# Side-chain swaps in a minibinder for ubiquitin-related modifier 1

The target is ubiquitin-related modifier 1, a small ubiquitin-like protein, here from the leotiomyceta fungi. Its binding site combines a largely hydrophobic face of β-strands, the adjoining loops, and an acidic stretch that runs into a short helix.

Target sequence: MAEATAEKETPLVSITVEFSGGLEMLFSDQRQHKLVIPAHDKDSKPVTIAYLIDYLCQHVMKDSRKELFVLDNHIRPGILVLINDADWELEGEESYEVQSGDNILFVSTLHGG

Starting binder, 68 residues: GLSPREREELNRFFRGVFNMLIDRLKGKFTAEEVRQLREAANAENPTYEEFRRVFVAAQRAARARAAQ

Predicted complex (target, then binder):
């Protein structure tokens, strides 16, 4: 058999993103989003939580109130970020490299709405 | 600032969120760790910073136990 591999050049990661504490309102009132994103950014570096946050704002968010999620290009203080049920501090925060099968939960503690 | 009623509503919201997280994850923690998390969540004026500090500490301890 020929060894020709007609492979798509960009590997993908499949993840679940969840929102709670009212954040789901920014994302179509949908608590869980199954996403397929590139494994590497345009500079061939592994995609990180920082990449994912930007991706969510650009492609998934359906509400103009971005400041309820991101402030000064960072997740807003008072939002808990859990990577597979662990606080992201344990995983490297914005620099954590996203893996297929990851569950990323964003929980707002700021606004009761 | 917040009125007393608004403060109480905010504190009730914090308690709801924090206790939901505890309930979701308590199987990973010792009874003492759960007690400490509940204390932080149900404080008179719960804060994100204090809850998260206790939460991260419990998770570090749980991770250390799992590595043994």
């Amino acid at each position: 058999m020929a060894e020709a591999t007609a492979e798509k050049e960009t590997p993908l990661v499949s993840i679940t993103v969840e929102f709670s504490g009212g954040l789901e309102m920014l994302f179509s009132d949908q608590r869980q989003h199954k996403l397929v994103i590139p494994a590497h950014d345009k500079d061939s570096k592994p995609v990180t939580i920082a990449y994912l946050i930007d991706y969510l704002c650009q492609h998934v968010m359906k509400d103009s109130r971005k400041e309820l999620f991101v402030l000064d290009n960072h997740i807003r203080p008072g939002i808990l970020v859990l990577i597979n049920d662990a606080d992201w501090e344990l995983e490297g925060e914005e620099s954590y490299e996203v893996q297929s099968g990851d569950n990323i939960l964003f929980v707002s503690t700021l606004h009761g709405g | 600032g917040l009125s007393p009623r608004e403060r109480e509503e905010l504190n009730r919201f914090f308690r709801g969120v924090f206790n939901m997280l505890i309930d979701r994850l308590k199987g990973k923690f010792t009874a003492e760790e759960v007690r400490q998390l509940r204390e932080a969540a149900n404080a008179e004026n719960p804060t994100y910073e204090e809850f998260r500090r206790v939460f991260v500490a419990a998770q570090r301890a749980a991770r250390a136990r799992a590595a043994q």

The binder meets this site with helices 1 and 3. Each trial makes one or more swaps in the template, the best design so far. Every structure and binding outcome described here is computed rather than measured.

## Trial 1: L21V

Binder Leu21, in helix 1, grazes target Leu80, Leu82, Leu105 and Val107. With L21V, predicted affinity is neither raised nor lowered relative to the template, which stays. Valine still brushes target Leu80 and Val107, and such light contact probably leaves little to lose.

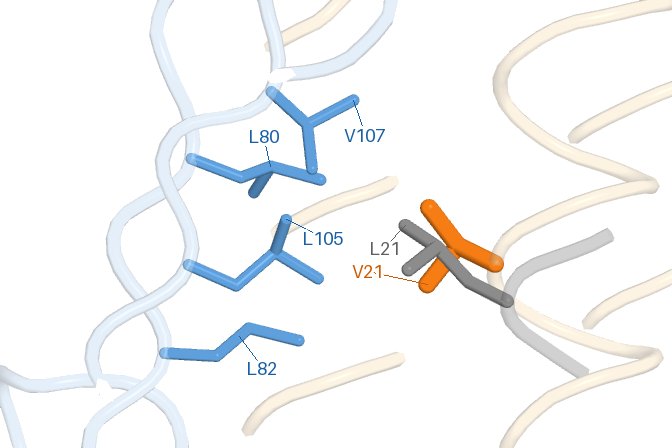
L21V beside target Leu80, Leu82, Leu105 and Val107, with the old side chain gray, the new one orange and target residues blue. Dashes in these pictures mark polar contacts in a single prediction; a bond that most other predictions lack is treated as absent in the text.

## Trial 2: R63K

Binder Arg63, in helix 3, rests on target Leu90, hydrogen-bonds to its backbone and forms a salt bridge with Glu91. If R63K is introduced, binding is predicted to stay about the same. Lysine keeps only the backbone bond, suggesting that the salt bridge is dispensable.

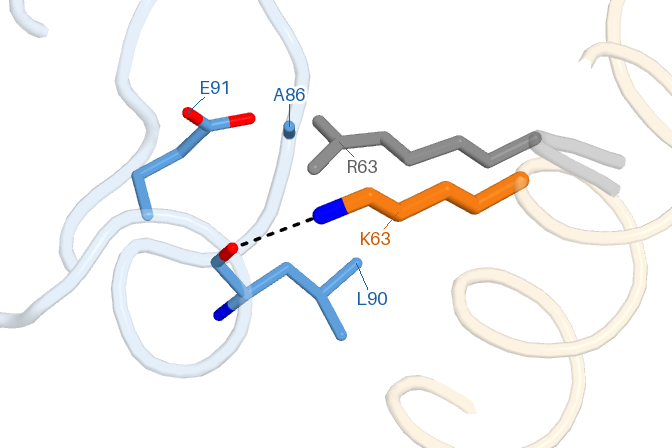
R63K beside target Ala86, Leu90 and Glu91.

## Trial 3: V56A

Binder Val56, in helix 3, lies against target Asp87. Once V56A is made, the binder is expected to bind much as before. Alanine makes no lasting contact, and binder Arg52 and Gln59 lose some of theirs, apparently at little cost.

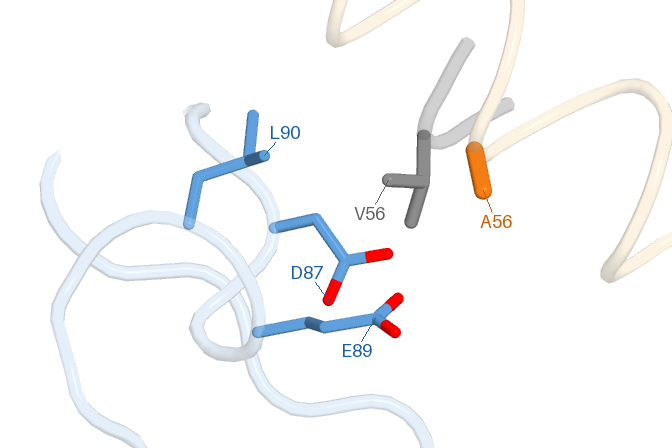
V56A near target Asp87, Glu89 and Leu90.

## Trial 4: L25K

Binder Leu25, in helix 1, leans on target Asp85. So, L25K versus the template: the variant is predicted to bind more weakly. Lysine still touches Asp85 but forms no salt bridge, so its charge may be partly shielded from water without compensation.

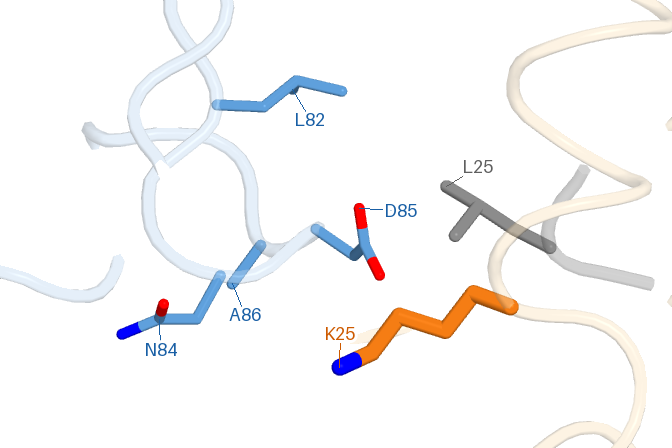
L25K near target Leu82, Asn84, Asp85 and Ala86.

## Trial 5: V17Y+V56Q

Consider V17Y+V56Q. Binder Val17, in helix 1, skims target Val107, Ser108 and Thr109, while binder Val56 meets target Asp87. Predicted affinity is greatly lowered, and the variant cannot be placed reliably on the target. Tyrosine may be too bulky for its space, but neither swap is tested alone.

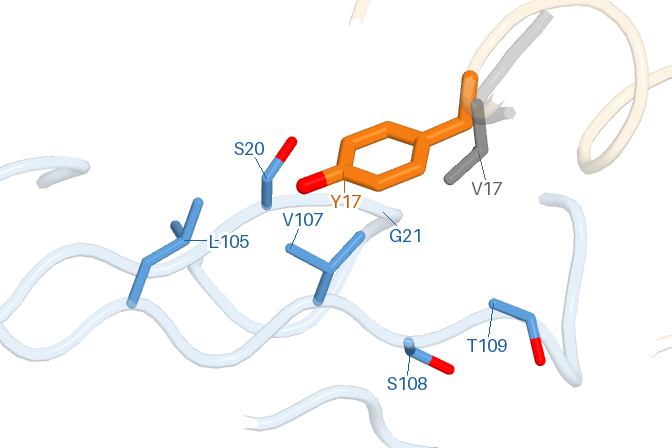
V17Y, laid onto the template's pose, near target Gly21, Val107, Ser108 and Thr109.

## Trial 6: Q59V

Binder Gln59, in helix 3, hydrogen-bonds to the backbone of target Asp85 and Asp87 and touches Ala86 and Leu90. If Q59V is introduced, binding is predicted to weaken. Valine keeps the packing, but its side chain cannot form hydrogen bonds, the likely cost. Binder Arg60 also loses its salt bridge, although binder Lys28 gains one with target Asp85.

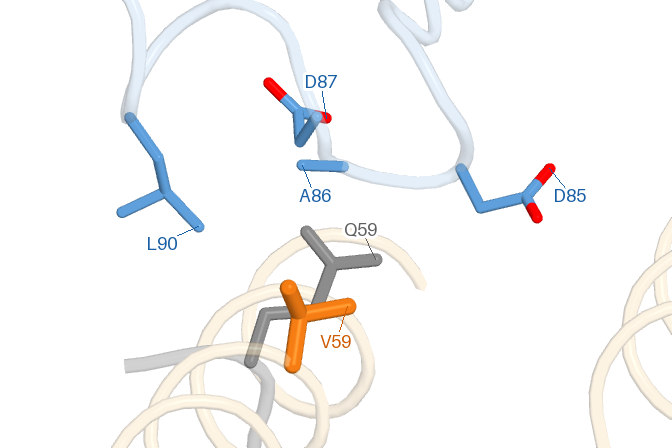
Q59V beside target Asp85, Ala86, Asp87 and Leu90.

## Trial 7: R63W

Binder Arg63 engages target Leu90 and Glu91. Once R63W is made, the binder is expected to hold the target more loosely. Tryptophan finds no stable contact. Since lysine is tolerated and keeps the bond to the Leu90 backbone, losing that bond plausibly matters.

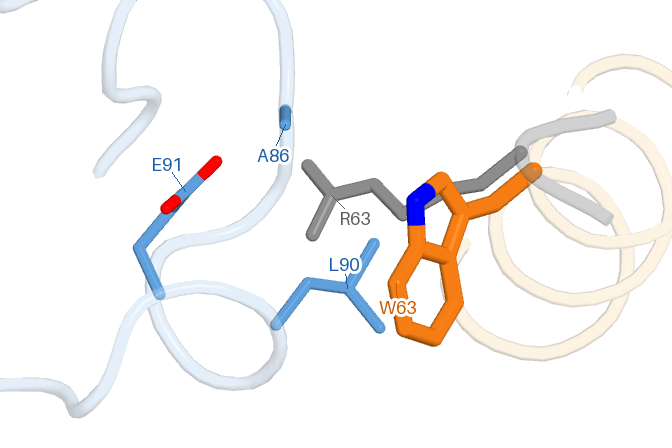
R63W near target Ala86, Leu90 and Glu91.

## Trial 8: R52H

Binder Arg52, in helix 3, rests on target Leu80 and Asp87 and forms salt bridges with Asp87, Glu89 and Glu93. So, R52H versus the template: the variant is predicted to bind tighter, and becomes the template.

Histidine keeps the packing and trades the salt bridges for a hydrogen bond to target Asp87. A compact ring may cost less to immobilize than a long, flexible arginine.

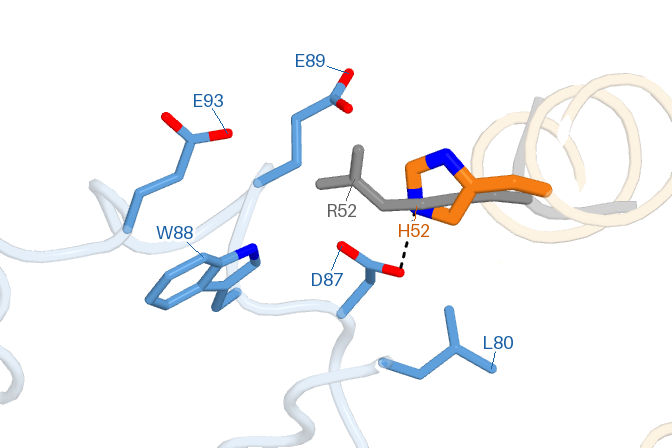
R52H beside target Leu80, Asp87, Glu89 and Glu93.

## Trial 9: R63K

Consider R63K on the new template, where binder Arg63 still engages target Leu90 and Glu91. Predicted affinity is essentially unchanged, so arginine stays. Lysine touches Leu90 and bonds to its backbone, again suggesting that the Glu91 salt bridge adds little.

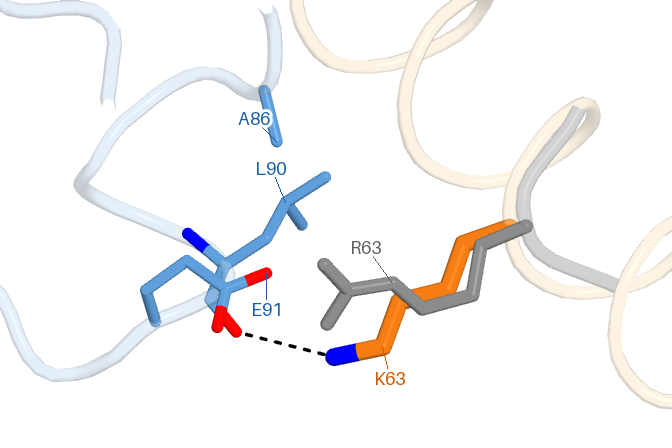
R63K with target Ala86, Leu90 and Glu91.

## Trial 10: R60P

Binder Arg60, in helix 3, pairs its charge with target Glu89 and lies against Leu90. If R60P is introduced, modelled binding weakens. Proline loses the salt bridge and only grazes Leu90, whose backbone bond to binder Arg63 also disappears. Lacking an amide hydrogen, proline probably disturbs the helix too.

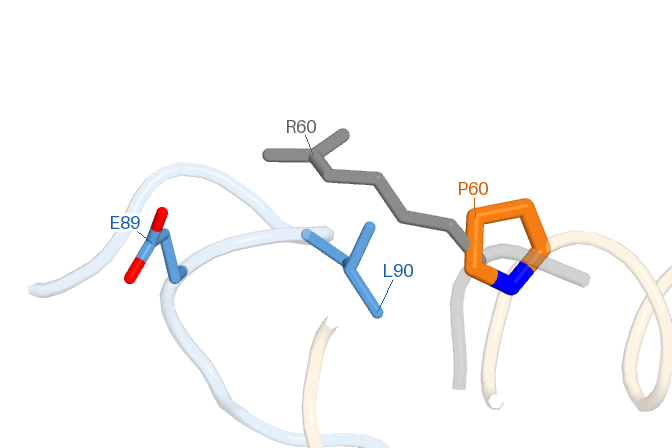
R60P near target Glu89 and Leu90.

## Trial 11: V56P

Binder Val56 now contacts target Asp87 and Glu89. Once V56P is made, the binder is predicted to bind far more loosely. Proline keeps these contacts, though others slip in helices 1 and 3. Since alanine is tolerated here, backbone strain is the likeliest cause.

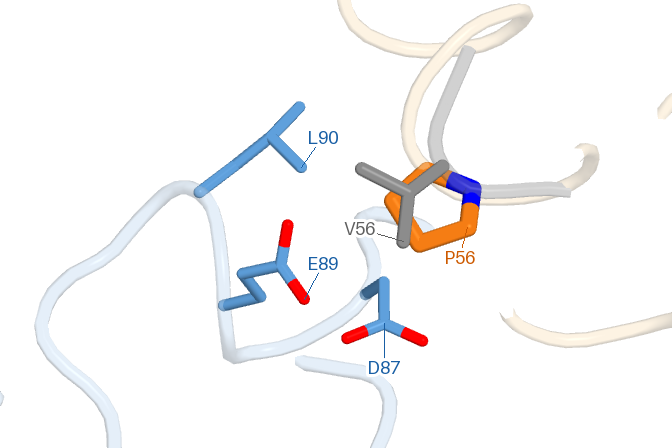
V56P near target Asp87, Glu89 and Leu90.

## Trial 12: F13Y+L25K

Binder Phe13, in helix 1, nestles among target Gly21, Thr109, Leu110 and His111, while binder Leu25 meets target Asp85. So, F13Y+L25K versus the template: predicted binding is far weaker.

Tyrosine hydrogen-bonds to the target backbone at Gly21 and Ser108 but leaves Leu110 and His111. Lysine bonds to the target's Asp85 backbone, while binder Lys28 and Gln59 lose their bonds there. L25K is already unfavorable alone, so tyrosine's share is uncertain.

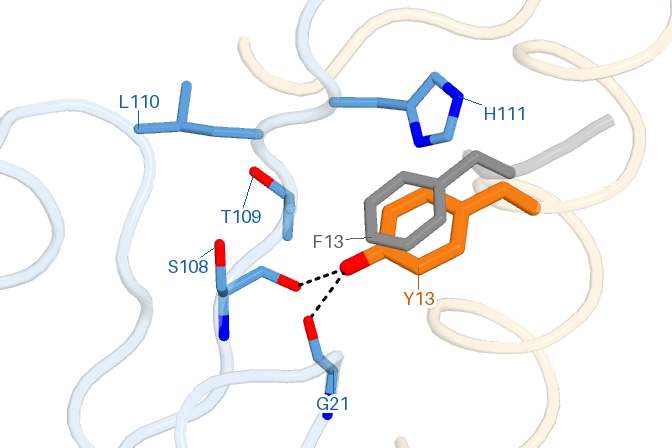
F13Y among target Gly21, Ser108, Thr109, Leu110 and His111.

## Trial 13: F14L

Consider F14L in helix 1, where binder Phe14 rests on target Thr109. Predicted affinity is raised, and the swap joins R52H in the template. Leucine rests on the same threonine, so the contacts do not explain the gain.

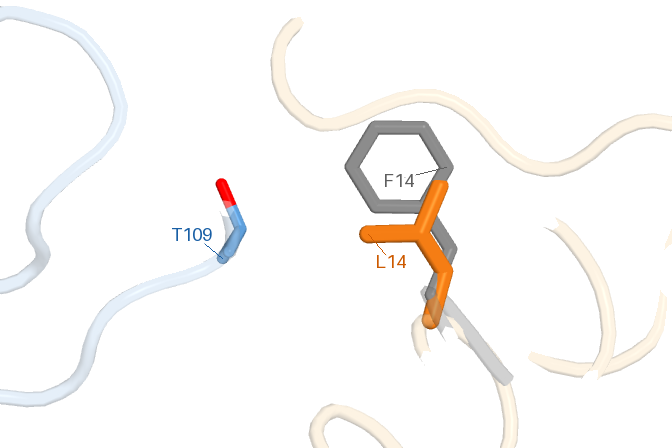
F14L beside target Thr109.

## Trial 14: L21I+Y48I

Binder Leu21 lightly touches the target's strands, and binder Tyr48, in helix 3, covers target Gly78, Leu80 and Thr109. If L21I+Y48I is introduced, binding is predicted to weaken.

Binder Ile21 remains in light contact, but Ile48 misses target Gly78, and binder Leu10, Phe18 and Lys28 lose contacts. Since position 21 tolerates valine, the missing ring is the likelier cause, though it is not isolated.

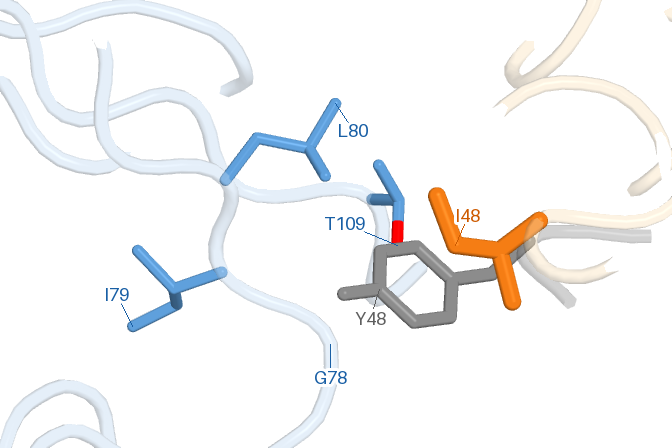
Y48I beside target Gly78, Ile79, Leu80 and Thr109.

## Trial 15: V17T+K28Q

Binder Val17 skims target Gly21 and Val107 through Thr109, while binder Lys28, also in helix 1, hydrogen-bonds to the target's Asp85 backbone. Once V17T+K28Q is made, the binder is expected to bind about as before, and the template stays. Threonine, close to valine in size, still brushes target Val107 and Ser108, and glutamine keeps the backbone bond, which may explain the tolerance.

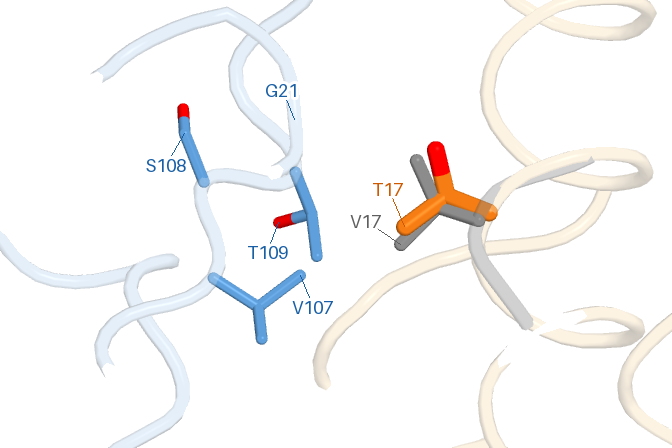
V17T near target Gly21, Val107, Ser108 and Thr109.

## Trial 16: E9V

Binder Glu9, in helix 1, only just reaches target His111. So, E9V versus the template: they are predicted to bind about equally, and glutamate stays. Valine's contact is just as faint, suggesting a peripheral position.

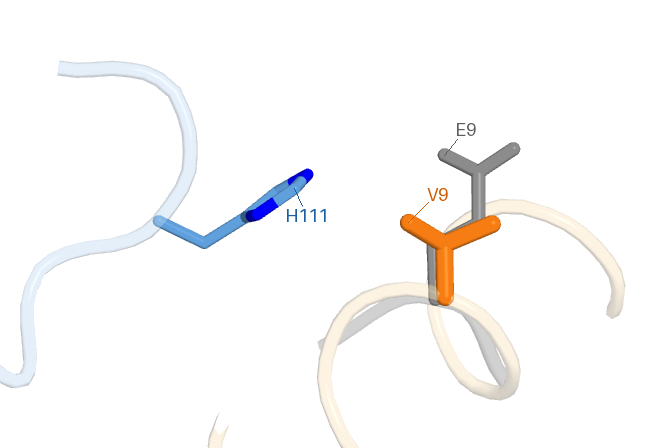
E9V near target His111.

## Trial 17: F13L+V56A

Consider F13L+V56A. Binder Phe13 spans target Gly21 and Thr109 through His111, and binder Val56 meets target Asp87 and Glu89. Relative to the template, predicted affinity is lowered.

Leucine retains only target His111, alanine scarcely reaches the acidic residues, and binder Arg60 loses its salt bridge. V56A alone is neutral on an earlier template, which points toward the lost aromatic ring.

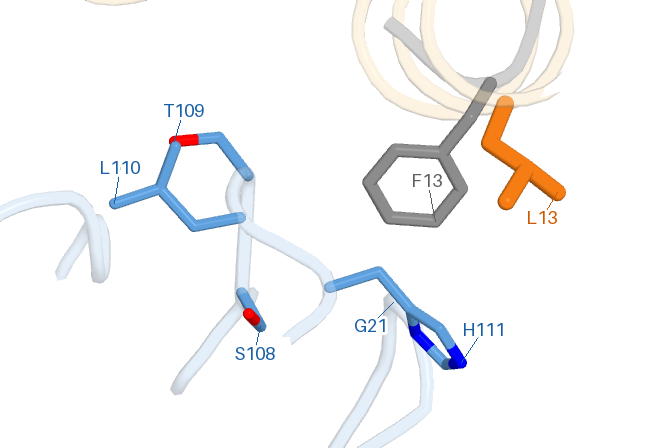
F13L among target Gly21, Thr109, Leu110 and His111.

## Trial 18: K28Q+F55L

Binder Lys28 bonds to the target's Asp85 backbone, and binder Phe55, in helix 3, lies on target Leu82 and Asp87. If K28Q+F55L is introduced, binding is predicted to improve, and both swaps enter the template.

Glutamine keeps the backbone bond, while leucine merely grazes Asp87. New hydrogen bonds link binder Arg24 to target Asn103 and binder Gln59 to the target's Asp87 backbone. A smaller residue 55 may let its neighbors settle, but neither swap can be credited alone.

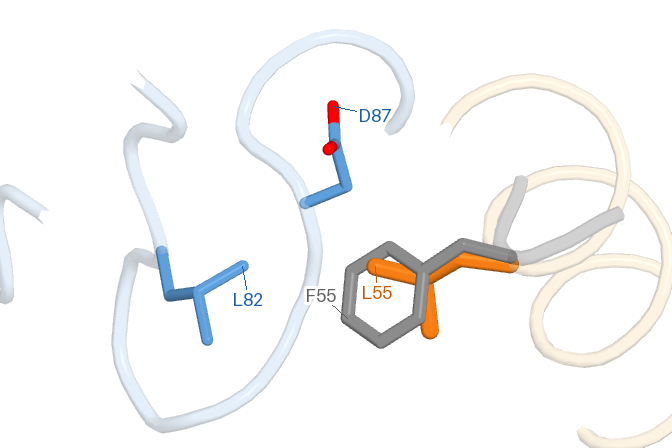
F55L beside target Leu82 and Asp87.

## What this target wants from a binder

The best design carries F14L+K28Q+R52H+F55L. It has a confidently modelled interface and is predicted to bind far better than the start.

Final sequence: GLSPREREELNRFLRGVFNMLIDRLKGQFTAEEVRQLREAANAENPTYEEFHRVLVAAQRAARARAAQ

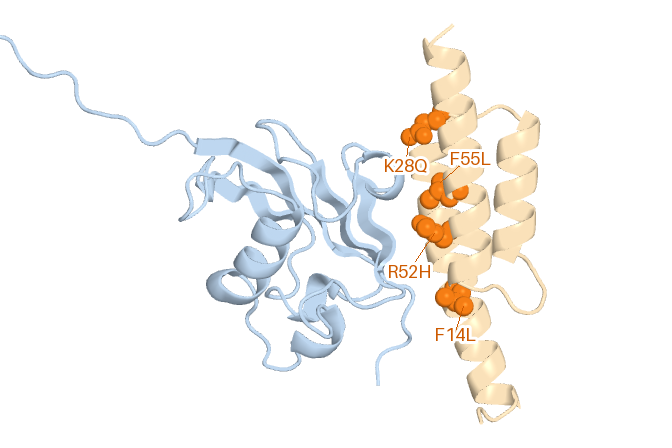
The final complex, with the target pale blue, the binder pale orange and side chains that differ from the start as orange spheres.

Around target Thr109, the predictions favor hydrophobic packing, with leucine at binder position 14. Binder Phe13 and Tyr48 appear worth keeping, although that evidence comes from paired swaps.

Along the target's Asp85 to Leu90 stretch, they favor hydrogen-bond donors on the binder: histidine at 52, glutamine at 59, and arginine or lysine at 63. Binder Gln28 and Leu55 are favored as a pair. Binder Arg24 and Arg60 supply salt bridges, yet the results at 52 and 63 suggest that more charge pairing need not improve predicted binding.

Binder positions 9, 17, 21 and 56 tolerate some small side chains. The predictions disfavor proline within helix 3, lysine in place of Leu25, valine at 59, tryptophan at 63 and, less certainly, a bulky ring at 17.